User: What surface does this 64-residue minibinder cover on its target, a RelE/StbE family addiction module toxin from Methylopila?

Target: MIVRYTARARDHLRAIGDHIGQDDPIAAGRVLDRIGQAVSRLEAFPLSGRRGRRRGSYELLVPRLPYIVVYRMREDYVDILGVFHAARHPSTRTKP

Starting binder: QLTWADLSDKQTEVFYQAMAVYNKNGGKLSKEEIRKTIESIAKKYGLSKKETEEVFEVFINYIQ

Expert: It covers two target loops, L47 to R50 and V62 to P66, the strand that carries L60 and L61, and R41 on a neighboring helix. The binder's first helix lies across this patch, joined by W4 from its opening loop and Y62 from its third helix. All structures, and all gains or losses in binding, are computed rather than measured.

User: What does Y16L do in the binder's first helix?

Expert: Predicted affinity falls sharply. Y16 rests against target R41, S48, L60 and P63 and hydrogen-bonds to the backbone of L61. Leucine has neither the broad ring nor the hydroxyl, which may be why the mutant has no reliable modelled placement.

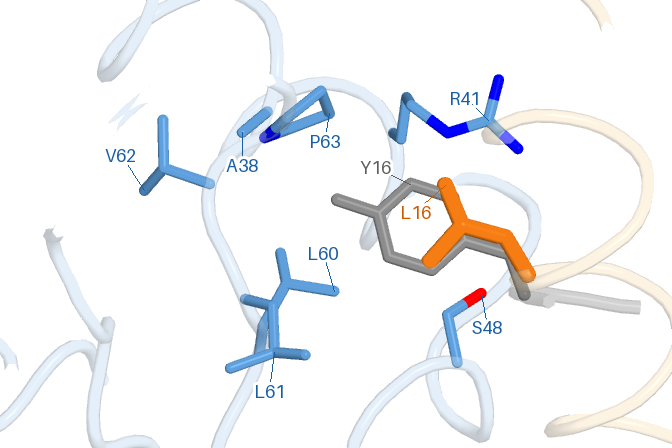
Y16L near target R41, S48, L60, L61 and P63, with the old side chain gray, the new one orange and target residues blue. Dashes in these pictures mark polar contacts in a single prediction; the text follows the consensus of the predictions, so the two can differ.

User: And M19L, a turn further along?

Expert: The calculation strongly disfavors it. M19 lies along target S48, G49 and R50, whereas the leucine mutant cannot be positioned with confidence. A flexible, unbranched chain probably follows this loop better than a forked one.

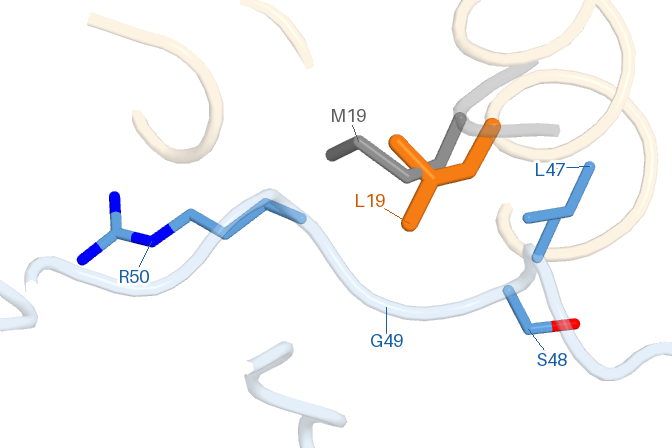
M19L beside target L47, S48, G49 and R50.

User: What about a larger residue there, M19Y?

Expert: Computed binding goes far down, and the binder's placement is again uncertain. A rigid ring may fit the S48 to R50 stretch of the target as poorly as leucine does, suggesting that methionine's shape matters.

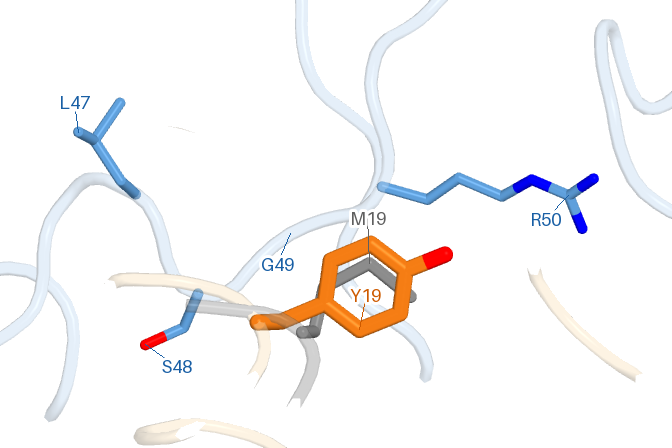
M19Y with the target loop from L47 to R50.

User: How does K24E fare?

Expert: It is predicted to be tolerated, with no real gain, so the starting design remains the running best. K24, late in the first helix, leans on target L47, while glutamate only grazes it. Neither that contact nor the positive charge seems essential.

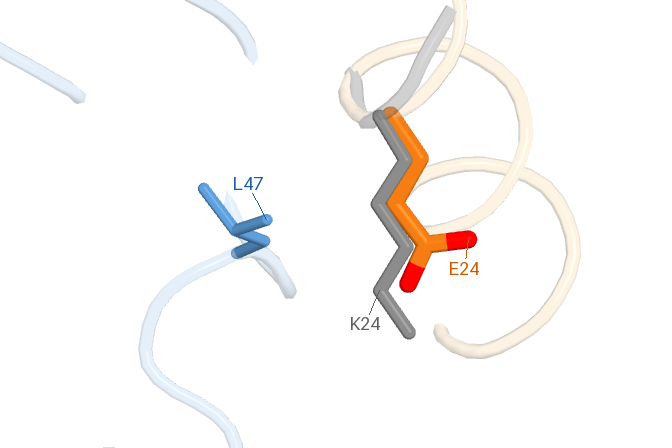
K24E next to target L47.

User: What happens with Y62W in the third helix?

Expert: Predicted affinity rises greatly, and this mutant becomes the running best. Tyrosine sits against target R50 and L61 and hydrogen-bonds to the E59 backbone. Tryptophan gives up that bond but keeps the packing and extends it to E59, I68 and T92. The hydrogen bond from the binder's backbone to R50 survives. The larger ring's coverage apparently outweighs the lost hydroxyl.

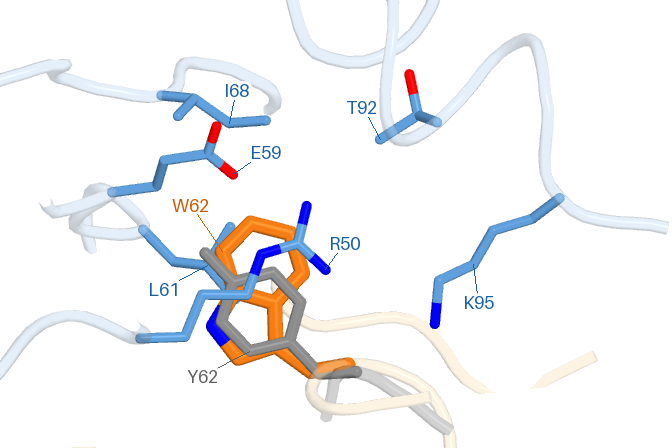
Y62W among target R50, E59, L61, I68 and T92.

User: With W62 carried forward, what does Y16N do?

Expert: It is predicted to be very damaging, leaving no dependable model of the complex. Asparagine can form hydrogen bonds, but is probably too short to reach the target's L61 backbone or fill the space by L60 and P63.

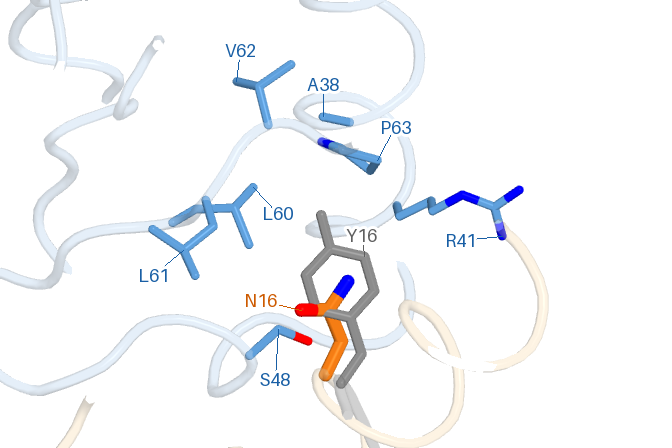
Y16N near target R41, S48, L60, L61 and P63.

User: And Y16A?

Expert: Computed binding drops steeply, with no convincing placement on the target. Alanine suits a helix well, so the likely cause is the loss of tyrosine's packing and hydrogen bond.

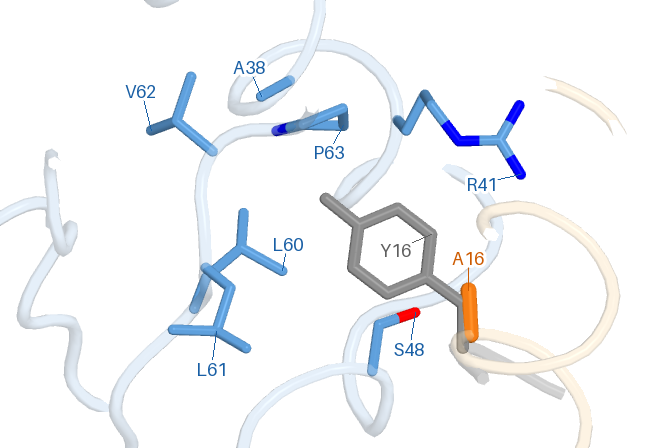
Y16A with target R41, S48 and L60 to P63.

User: What does E13M do in that helix?

Expert: It is predicted to diminish binding. E13 forms a salt bridge with target R41. Methionine still lies against the arginine, but nonpolar contact seems an incomplete substitute for paired charges.

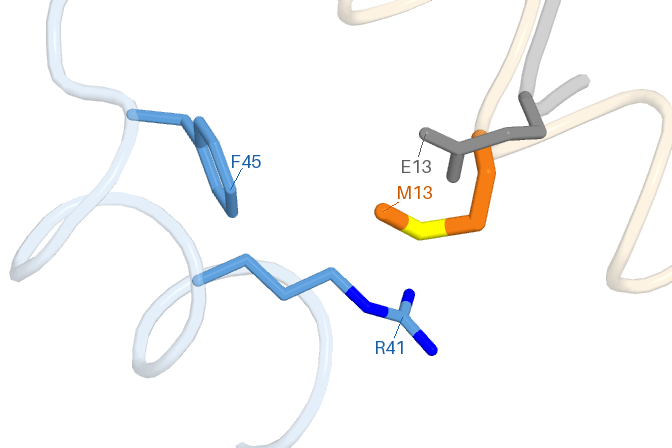
E13M beside target R41 and F45.

User: What about reversing the charge with E13K?

Expert: Predicted affinity falls a long way. The salt bridge disappears, and lysine finds no lasting contact with the target. Repulsion from R41 could explain why it fares worse than neutral methionine.

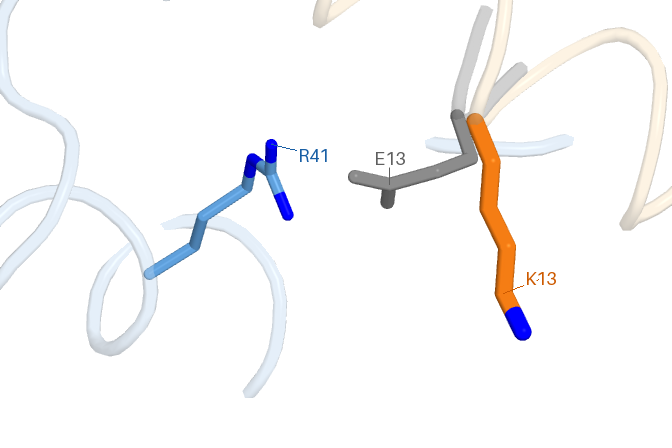
E13K with target R41.

User: How does I63V in the third helix compare?

Expert: Computed binding is essentially unchanged, and the running best keeps isoleucine. Neither residue touches the target consistently, so trimming a methyl group plausibly matters little.

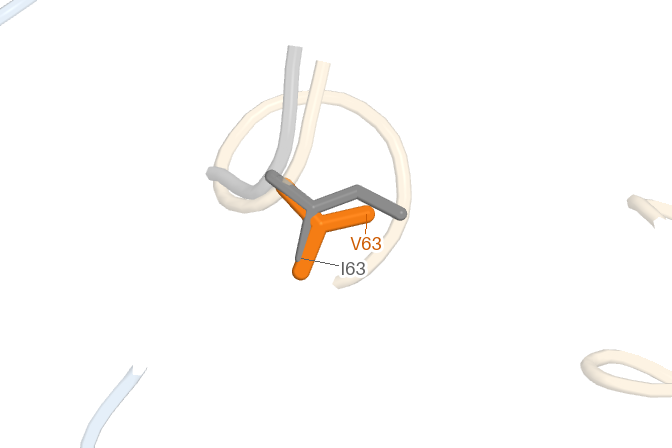
I63V, with no target residue close enough to be drawn.

User: What is the result of Q17G?

Expert: It is heavily disfavored by the calculation. Q17 only brushes target R41, and glycine makes no stable contact, a small change for so large an effect. Glycine might loosen the first helix, but that is conjecture.

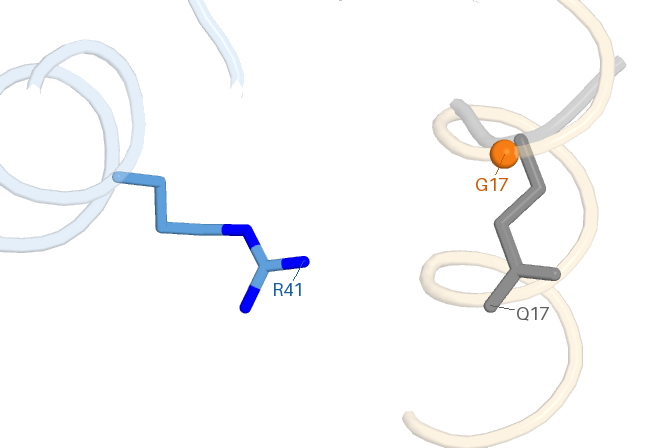
Q17G near target R41.

User: And L7E, in the binder's opening loop?

Expert: Computed binding goes down. Both residues merely skim target R64, but binder W4 loses its packing against target L61 and its hydrogen bond to the V62 backbone. Leucine may therefore act indirectly, holding the loop so that W4 seats properly.

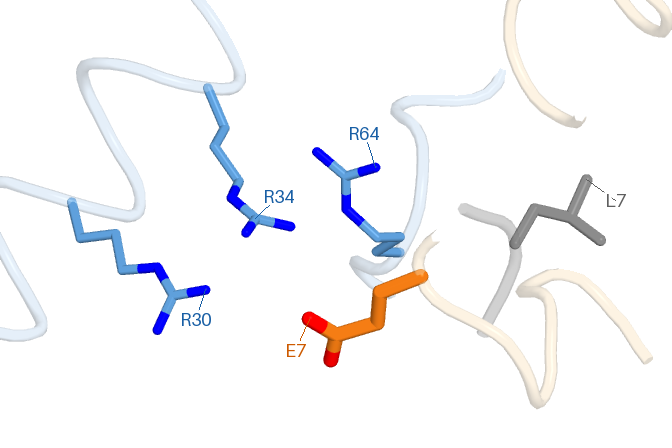
L7E near target R30, R34 and R64, with the old binder laid onto the new pose.

User: What does Y16L do now that W62 is present?

Expert: It is again predicted to diminish binding severely, and the complex has no trustworthy arrangement. The wider packing of W62 apparently cannot make up for tyrosine's hold around target L60, L61 and P63.

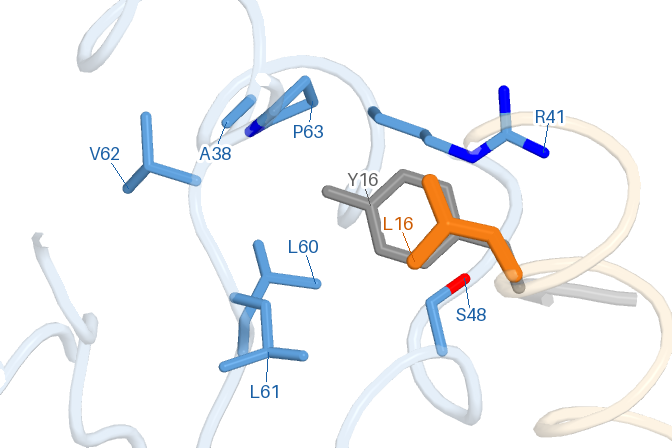
Y16L among target R41, S48, L60, L61 and P63.

User: What about E13D, which keeps the charge?

Expert: Predicted affinity falls. Aspartate loses the salt bridge to target R41 and makes no other steady contact. It is one carbon shorter than glutamate, so reach seems to matter along with charge.

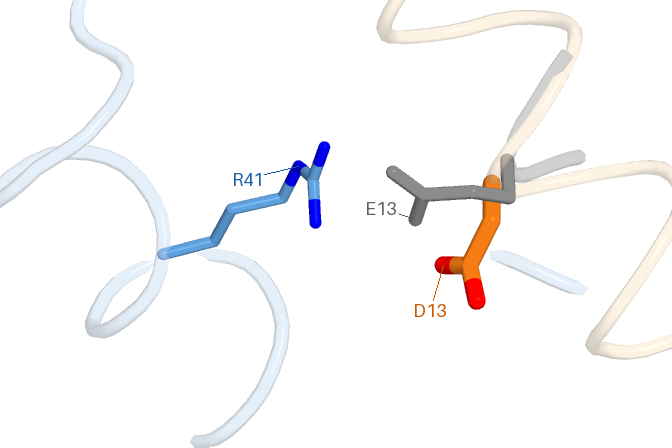
E13D beside target R41.

User: How does I63D fare?

Expert: The substitution is predicted to be highly damaging. Aspartate gains a salt bridge to target R50 where isoleucine has no regular partner, so the contacts do not explain the loss. Since valine is tolerated, this position may need a nonpolar side chain to support the binder's own fold.

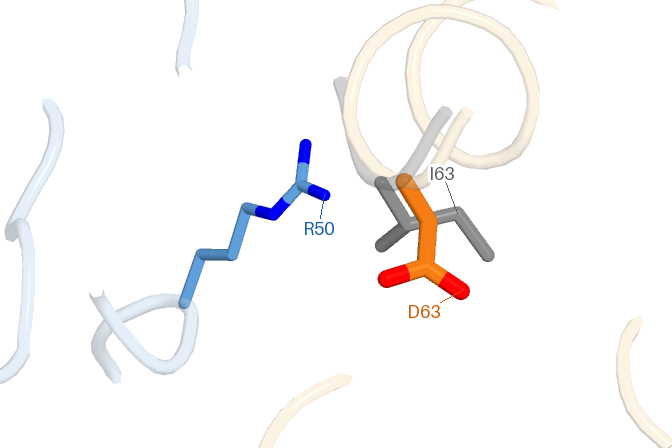
I63D with target R50.

User: What does G27N do, in the loop after the first helix?

Expert: It is predicted to boost binding and joins W62 in the running best. Glycine has no persistent contact, whereas asparagine settles against target R51. Adding a side chain here seems to widen the interface along that target loop.

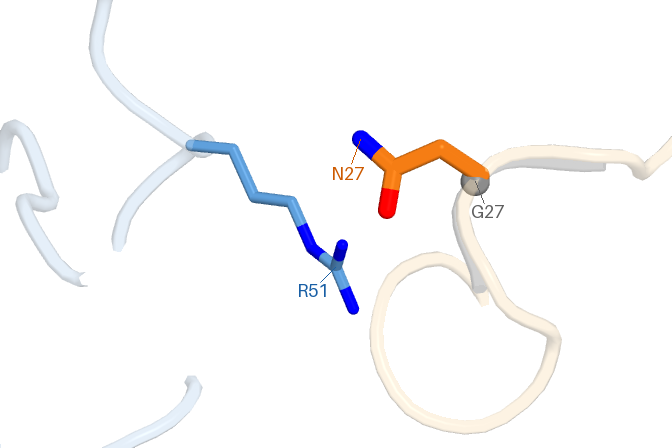
G27N next to target R51.

User: On that background, what about Q17E?

Expert: Computed binding goes down sharply. The light touch on target R41 is lost, and glutamate forms no salt bridge despite its opposite charge. Glutamate is comfortable in helices, so helix loosening alone cannot account for both substitutions here. The contacts leave the preference for glutamine unexplained.

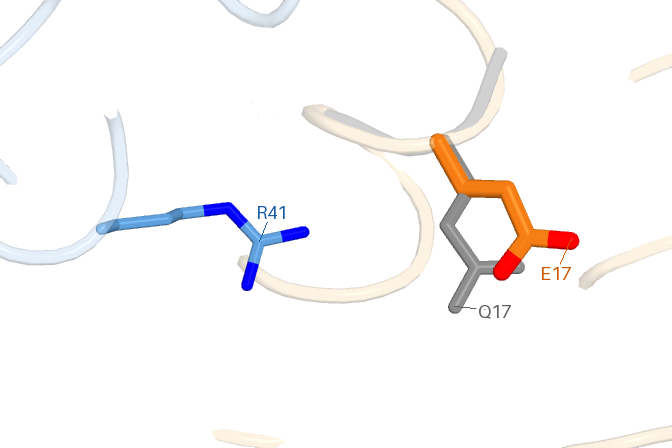
Q17E near target R41.

User: And A5I, in the opening loop?

Expert: The calculation favors it, making this mutant the running best. Alanine meets only target R64, while isoleucine also reaches L65 and P66. The larger nonpolar side chain probably helps by covering more of the loop that binder W4 already grips.

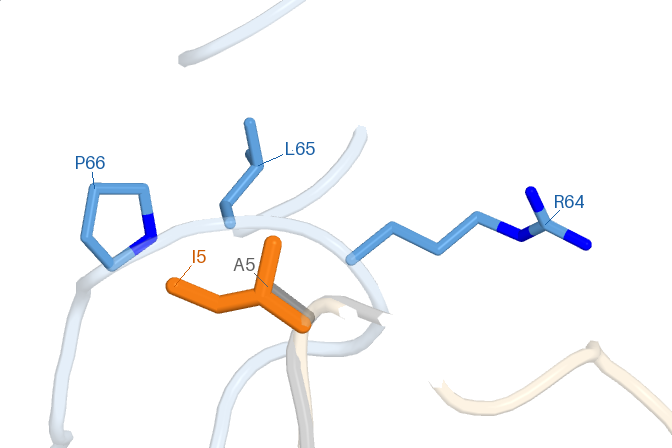
A5I beside target R64, L65 and P66.

User: Which design comes out best overall?

Expert: The one carrying A5I, G27N and Y62W, with predicted affinity far above that of the start.

Its sequence: QLTWIDLSDKQTEVFYQAMAVYNKNGNKLSKEEIRKTIESIAKKYGLSKKETEEVFEVFINWIQ

Its interface is modelled with confidence. It also shows a salt bridge from binder D9 to target R64 and a hydrogen bond from the binder's I63 backbone to target R93, neither traceable to a particular substitution.

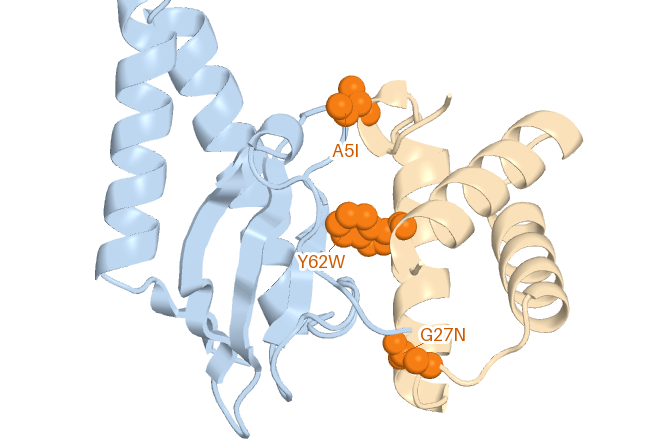
The whole final complex, with the target pale blue, the binder pale orange and the side chains from A5I, G27N and Y62W as orange spheres.

User: So what does this target want from a binder?

Expert: The predictions favor a helix presenting tyrosine at 16 to pack and hydrogen-bond around target L61, flexible methionine at 19 along target S48 to R50, and glutamate at 13, long enough to pair with target R41. Around that core, they favor broader packing: tryptophan at 62 over target R50, L61 and I68, asparagine at 27 against target R51, and isoleucine at 5, beside W4, on target R64 to P66.

They disfavor smaller residues at 16, leucine or tyrosine at 19, and a shorter, neutral or positive side chain at 13. Position 24 accepts glutamate and 63 accepts valine, but sparse contact does not make a position free to change. The calculation prefers keeping Q17 and avoiding acidic replacements for nonpolar L7 and I63, even with target arginines nearby.